# Designing a minibinder against an LprI-like protein

The target is a lysozyme inhibitor LprI-like N-terminal domain-containing protein from Gammaproteobacteria.

Target sequence: MLLLKGQKPGELNVSRWLSLSLLCVGLSPLAAQAASYDCTQATTPAEIAVCANPGLNQLDEELAVLYRSLLNSLPSRQADRMQQDQRSWLKARNSCGAEVRCLKARYEERIARLNEY

Starting binder, the initial parent sequence: MRKRRKKLSKKEAREIFEILQEVAKILLEILKKAKRGSKKGKKILIKILYEFFTFMYDFAKYYGMEDEFDNFFEKFMKELEQ

In silico complex, binder last:
């Protein structure tokens, strides 16, 4: 109990404490836009959740890297099909709303599919 | 890179996580009163949420409380949306 007030939990997370103390002001020029889309344009609960949840944000980055690599390497016919599937997948993801388990499952399923190419 | 520190006990970690949840609830009340219709307002809102939840998530992940974090995050976001 004593160490909660004057202590920095997480130890090597001193920079995380500084980030927390910056909640009042956007001191960092780095906006929350680690997602594959501009978070200021997020319109659905799912998109906003992906922007605000670090775990989901990481999955979105992983998918985006893999998707772009395949888009640049696949023949046109396969790339077109993959893009159609991606549009369908986005609708399925957005149907999750802000439900983290649903969102995680959609991302993990899609990443697995993309790795099968 | 710093040497790893002594881990908190499971009880201590749970107590701290509960404090973080209470801080988040105060933040939620403030954000519910704020108008969030503008693009600038949305950008600020998302930035605040990301920074706070990044700290809370890292803590939860380190102490094996990811499921509890995800459940709390879901409830938080649903309340914020009403």
């Amino acid at each position: 109990m004593l160490l909660l007030k004057g202590q920095k939990p997480g130890e090597l997370n001193v920079s995380r404490w500084l980030s927390l103390s910056l909640l009042c002001v956007g001191l960092s020029p780095l906006a929350a836009q680690a997602a594959s889309y501009d978070c200021t344009q997020a319109t659905t609960p799912a998109e906003i959740a992906v922007c605000a949840n670090p775990g989901l944000n990481q999955l979105d980055e992983e998918l985006a890297v893999l998707y772009r690599s395949l888009l640049n390497s696949l023949p046109s016919r396969q790339a077109d099909r993959m893009q159609q599937d991606q549009r369908s997948w986005l609708k399925a993801r957005n149907s999750c709303g802000a439900e983290v388990r649903c969102l995680k499952a959609r991302y993990e399923e899609r990443i697995a599919r993309l790795n099968e190419y | 890179m710093r040497k790893r520190r002594k881990k908190l006990s499971k009880k201590e970690a749970r107590e701290i996580f509960e404090i973080l949840q209470e801080v988040a609830k105060i933040l939620l009340e403030i954000l519910k009163k704020a108008k969030r219709g503008s693009k600038k307002g949305k950008k600020i809102l998302i930035k605040i949420l990301y920074e706070f939840f990044t700290f809370m998530y890292d803590f939860a992940k380190y102490y094996g409380m990811e499921d509890e974090f995800d459940n709390f995050f879901e409830k938080f976001m649903k309340e914020l949306e009403q």

Every structure and outcome described here is a computed prediction, and none comes from measurement.

## Helices 2 and 3 around target A52

The first mutant combines the binder changes Y50->L and F53->L, and the predicted effect is negative. In helix 2, Y50 rests against target A52 and P54, whereas L50 meets target C39 and A52. Position 53 only grazes target A52 and P54 with either side chain. The binder shifts, perhaps because leucines cover this compact patch less well than flat rings.

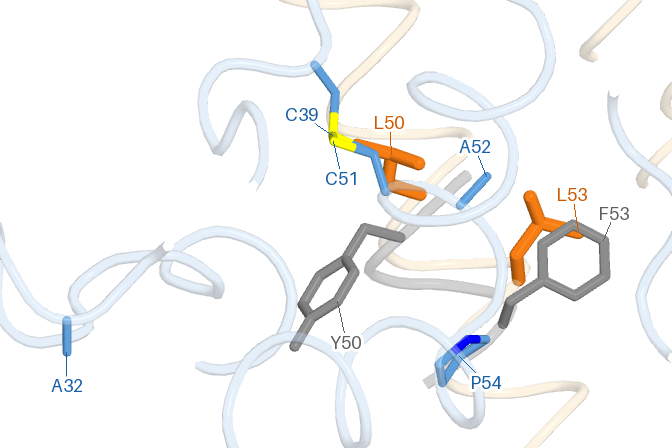
Y50->L and F53->L near target C39, A52 and P54, with old side chains gray, new ones orange and target residues blue. These views use one predicted model apiece and draw its polar contacts as dashes; the text goes by what most predictions agree on, which may be fewer bonds.

With R2->S and F73->S, the binder is less likely to bind, by the model. Position 2 lies in a loop without lasting target contact. In helix 3, F73 nestles among target A49, A52, N53 and V100, while S73 instead hydrogen bonds to the backbone of target A52. Binder F69 gains contact with target N53, but this apparently does not make up for the lost packing.

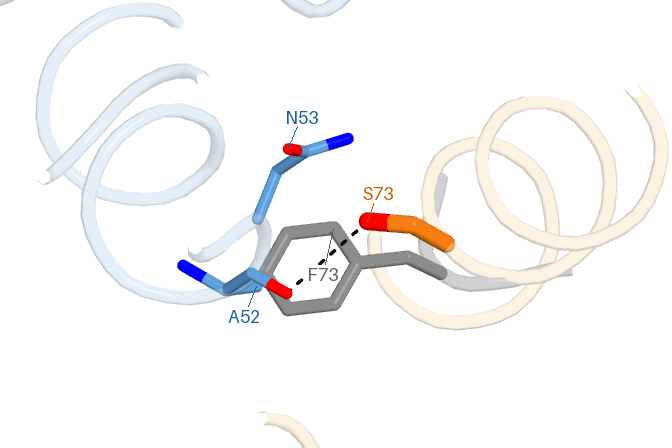
F73->S beside target A52 and N53, with the old binder laid onto the new pose.

The predicted effect of E81->A is neutral, so the parent sequence stays. E81, at the end of helix 3, leans on target P45, and the shorter alanine loses that contact. This peripheral packing seems to contribute little.

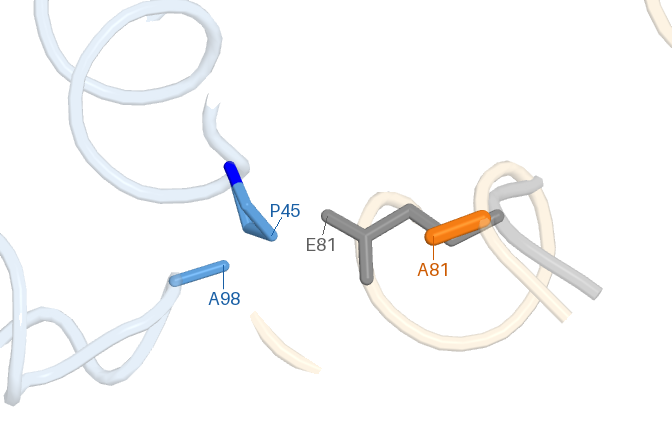
E81->A near target P45 and A98.

F73->I has a negative predicted effect. Isoleucine keeps contact with target A52 but gives up target A49, N53 and V100, and the binder adopts a different pose. Hydrophobicity alone seems insufficient: a side chain that branches close to the backbone cannot span the same surface as the ring.

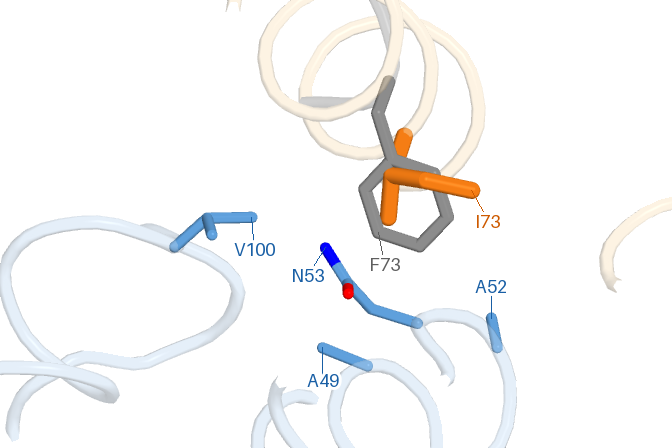
F73->I among target A49, A52, N53 and V100.

Pairing L8->F with F73->V makes binding less likely, by the model. Loop position 8 holds no stable contact before or after, and V73 merely brushes target A52. As the binder shifts, its K47, Y50 and F53 pick up target T40, C39 and A52, respectively. These gains on helix 2 apparently fail to offset the surface left uncovered by helix 3.

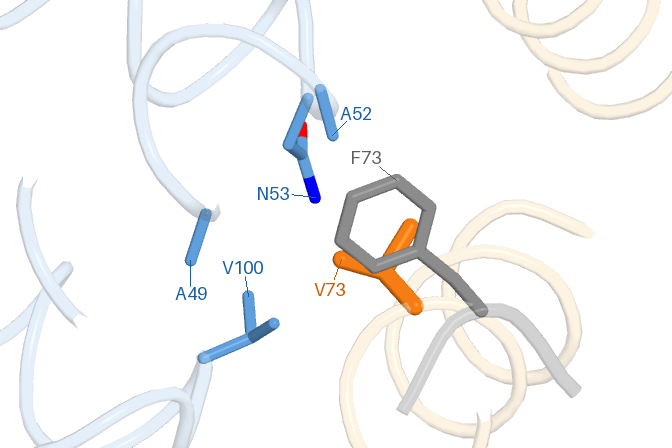
F73->V facing target A49, A52, N53 and V100.

R2->K leaves the prediction essentially unchanged and is not kept. Both side chains are positively charged, and neither engages the target steadily from this loop.

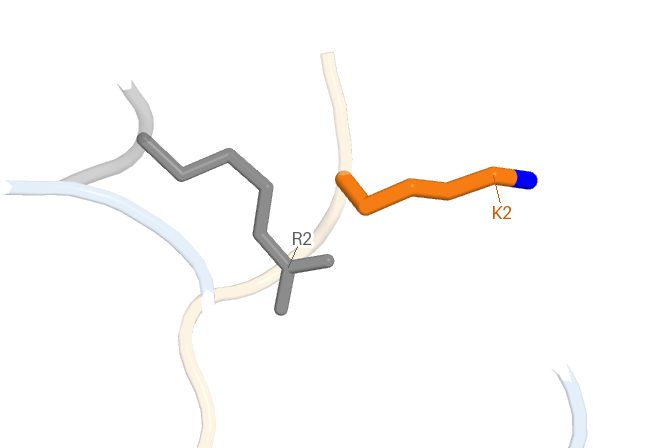
R2->K, with the old binder laid onto the new pose and no target residue close enough to draw.

For I48->V with F53->L, the predicted effect is strongly negative. In the parent sequence, binder I48 has no persistent target contact, and F53 only skims target A52 and P54. The mutant cannot be placed reliably on the target, and such light contacts do not explain so large a loss.

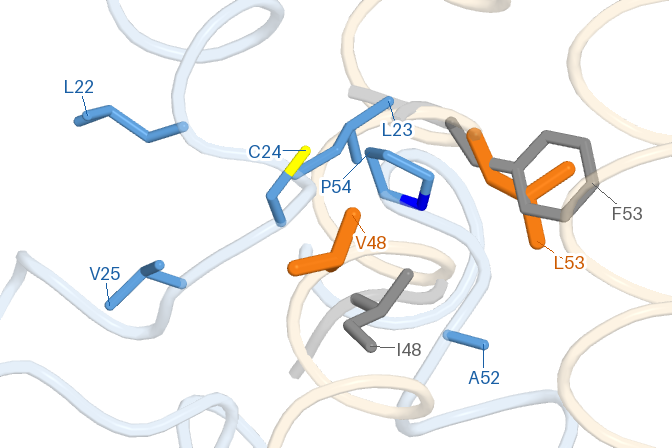
I48->V and F53->L laid onto the earlier design's pose, with target L22 to V25, A52 and P54.

The mutant carrying N71->L and F73->H is far less likely to bind, by the model. N71 lies at the fringe of target R101, while F73 covers the patch around target A49 and V100. No dependable pose emerges for the mutant. The more polar histidine ring may suit that largely nonpolar patch poorly, though the two changes are not separated.

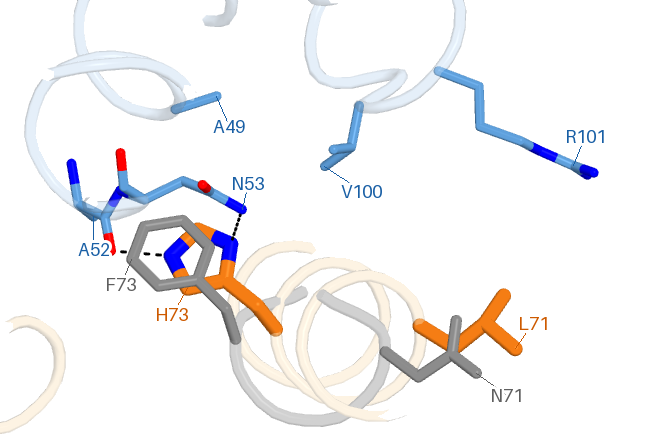
N71->L and F73->H near target A49, A52, N53, V100 and R101.

## Along helix 2 and across to the polar contacts of helix 3

Together, I46->Y and I48->A have a positive predicted effect, and this mutant becomes the parent sequence. Binder I46 lay against target C39, whereas Y46 lightly touches target I48. Binder position 48 still has no steady partner. The binder shifts so that F53 settles onto target A52, which suggests that the benefit comes from reseating helix 2. Neither change can be credited alone.

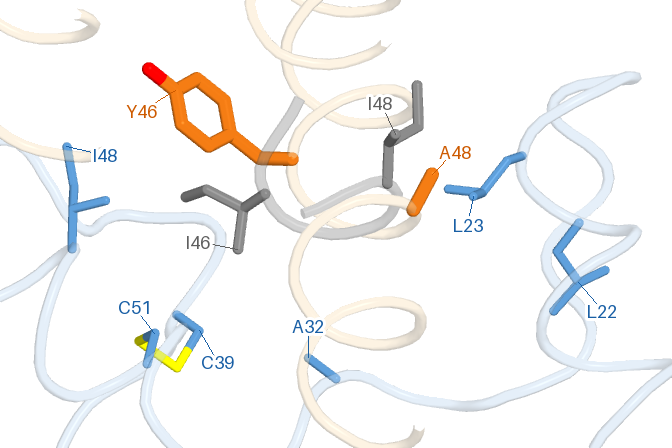
Binder I46->Y and I48->A, with target C39, I48 and C51 among the residues drawn.

F52->V makes binding much less likely, by the model. Neither side chain has a lasting target contact, yet binder F69 loses its packing against target P54, and D70 loses its hydrogen bond to target N53. The large ring may support the binder's own fold, holding helix 3 in position.

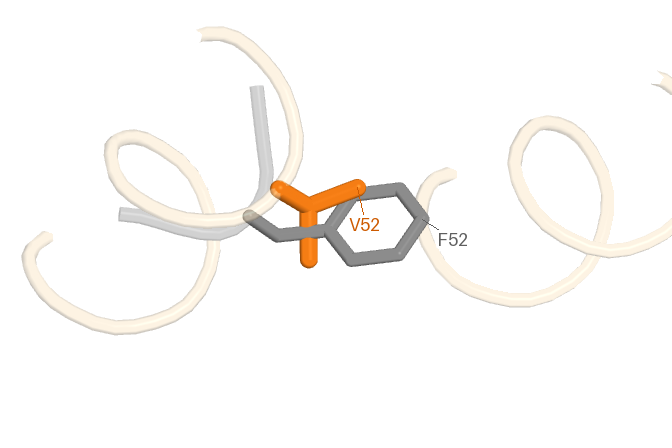
F52->V, with the old binder laid onto the new pose and no target residue within drawing range.

A strongly negative predicted effect follows from F53->L with D70->E. In the parent sequence, F53 presses on target A52, while D70 hydrogen bonds to target N53, touches target V100 and forms a salt bridge with target K104. The mutant has no trustworthy placement. Glutamate keeps the charge but may be too long for this network, although the change at 53 could account for the loss by itself.

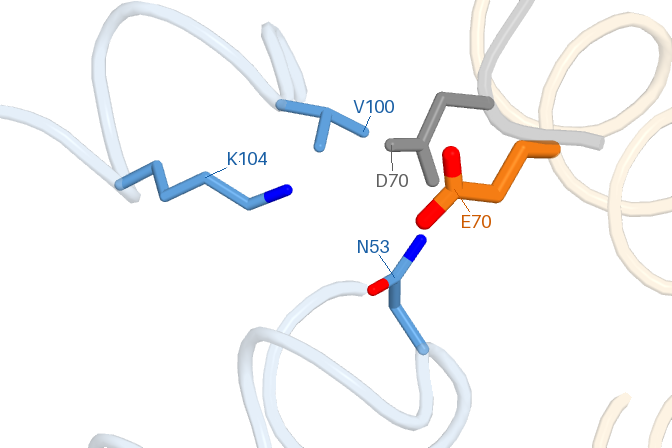
D70->E beside target N53, V100 and K104.

By the model, a binder with A48->E and E74->R is less likely to bind. E74 lies against target E99 and V100 and hydrogen bonds to the V100 backbone. R74 keeps none of this, plausibly because arginine cannot replace a carboxylate as a hydrogen bond acceptor. Binder E48 grazes target V25 and F52 gains target W17, but Y57, F69 and D70 lose their respective links to target G55, P54 and N53. Either change could drive this rearrangement.

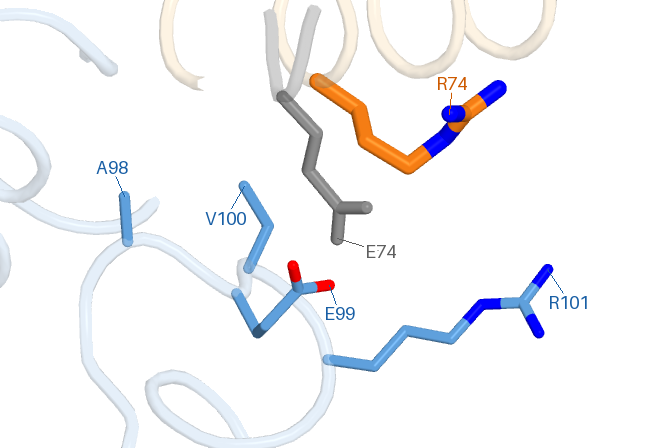
E74->R near target A98, E99, V100 and R101.

On its own, F53->L has a strongly negative predicted effect. The phenyl ring sits on target A52, and with leucine the model finds no convincing pose. This mutant isolates the change, and suggests that a broad ring over the small alanine helps to seat helix 2.

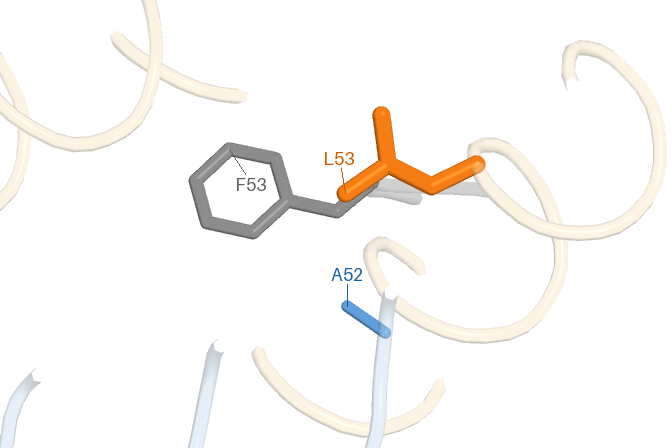
F53->L next to target A52.

## Helix 1 and the periphery

Combining E15->L and E51->M is neutral in the prediction, and neither change is kept. E15, in helix 1, contacts target L3, and E51, in helix 2, brushes target L22 and S28. Both replacements lose these contacts, so the target's N-terminal stretch appears to offer little here.

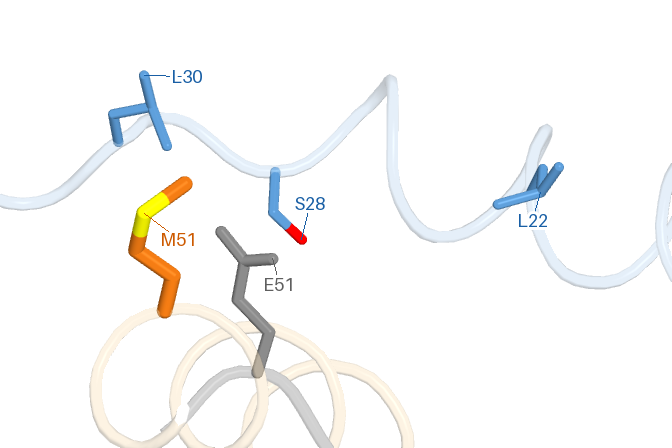
E51->M near target L22, S28 and L30.

The I30->L mutant is about as likely to bind as the parent sequence, by the model, and is set aside. This helix 1 position makes no steady target contact with either of these similarly sized hydrophobic residues.

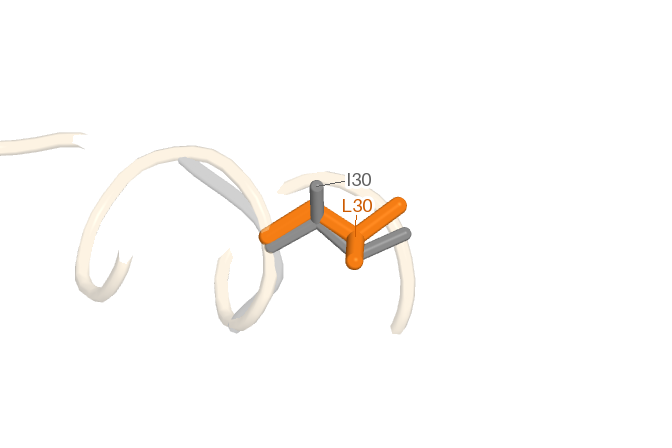
I30->L, with the old binder laid onto the new pose and no target residue near enough to show.

## The surface from target I48 to P54

For D58->M with F73->Y, the predicted effect is sharply negative. D58, in helix 2, has no regular target partner, while F73 fits among target A49, A52, N53 and V100. The mutant's pose is too uncertain to read. Tyrosine's added hydroxyl may crowd the site or be buried without a partner, but a contribution from position 58 cannot be excluded.

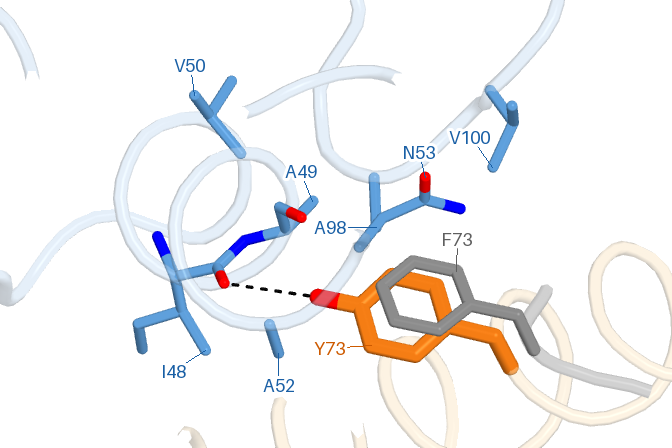
F73->Y among target residues including A49, A52, N53 and V100.

T54->Q makes the binder more likely to bind, by the model, and joins the parent sequence. Threonine at this helix 2 position scarcely reaches target P54, whereas glutamine lies against it. The longer side chain probably closes a gap, since even a polar residue can lay its methylene groups on a proline ring.

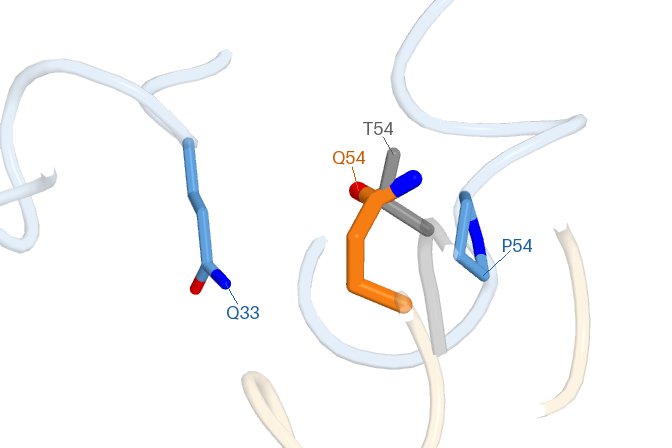
Binder T54->Q near target Q33 and P54.

The predicted effect of Y50->L with M77->I is negative. Y50 contacts target C51 and A52, while L50 contacts target C39 and A52. In helix 3, M77 reaches target I48, A49 and A98, but I77 only skims target I48 and A98. Binder E66 gains a salt bridge to target K104, yet F53 loses its packing with target A52 and E81 with target P45. Looser packing on both helices is a likely cause, with neither change isolated.

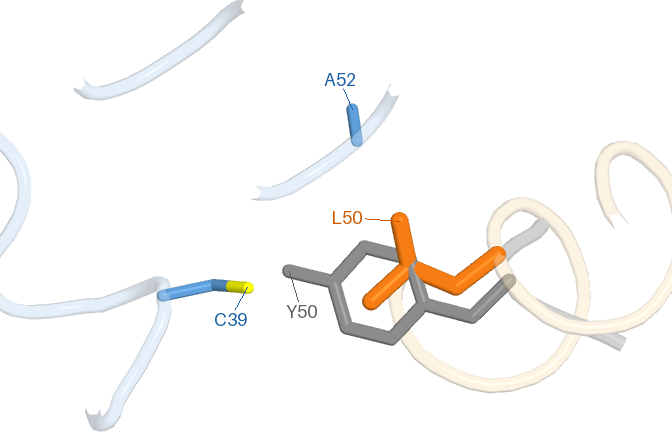
Y50->L beside target C39 and A52, with the old binder laid onto the new pose.

When F73->S accompanies M77->I, the predicted effect is positive, and both changes enter the parent sequence. S73 gives up the ring's packing and only grazes target N53 and V100. However, I77 holds methionine's contacts with target I48, A49 and A98 and adds target A52, while binder F69 moves onto target N53. Each change appeared earlier in a losing mutant with a different partner. Here the small serine may let helix 3 settle so that its neighbors cover much of the surface that F73 vacates.

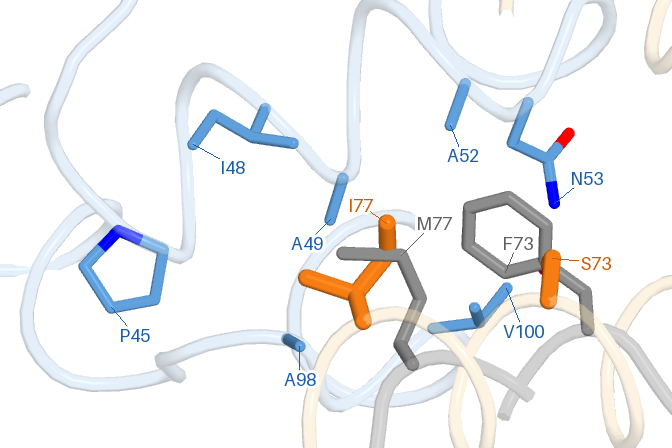
F73->S and M77->I facing target I48, A49, A52, N53, A98 and V100.

## The whole interface

This mutant is the best design overall. It carries I46->Y, I48->A, T54->Q, F73->S and M77->I. By the model, it is far more likely to bind than the starting binder, and its interface is predicted with confidence.

Final sequence: MRKRRKKLSKKEAREIFEILQEVAKILLEILKKAKRGSKKGKKILYKALYEFFQFMYDFAKYYGMEDEFDNFSEKFIKELEQ

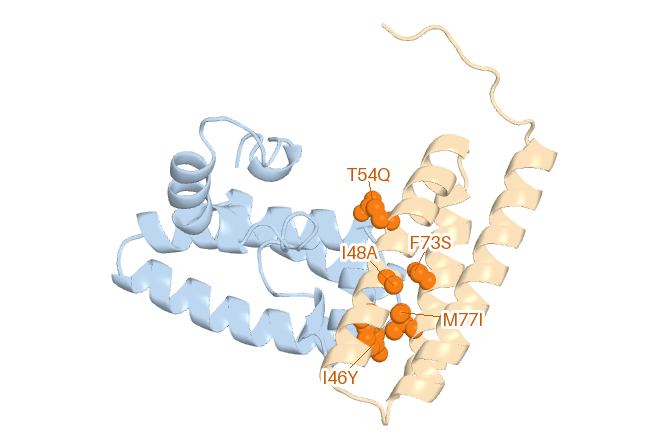
The final complex, with the target pale blue, the binder pale orange and side chains that differ from the start as orange spheres.

The predictions favor a binder that covers target A52, N53 and P54 with two helices. On helix 2, they favor aromatic rings: F53 on target A52, and Y50 against target C39, C51 and A52, with a hydrogen bond to the C39 backbone. Glutamine at binder position 54 reaches target P54, alongside Y57, which is never varied. Binder Y46 and A48 are favored as a pair.

On helix 3, the favored designs cover target A49 and A52 with a hydrophobic side chain, either F73 alongside M77 or, better, I77 alongside a small S73. They also retain acidic D70, paired with target N53 and K104, and E74, bonded to the backbone of target V100. Binder K78 forms a salt bridge with target E99 in the final design, though its value is untested.

The predictions argue against leucine at binder position 53, valine in place of F52, and the tested replacements of F73 while M77 remains. L50, E70 and R74 also appear unfavorable, but only on evidence from paired changes. The neutral changes at binder positions 2, 15, 30, 51 and 81 suggest that these sites allow more freedom.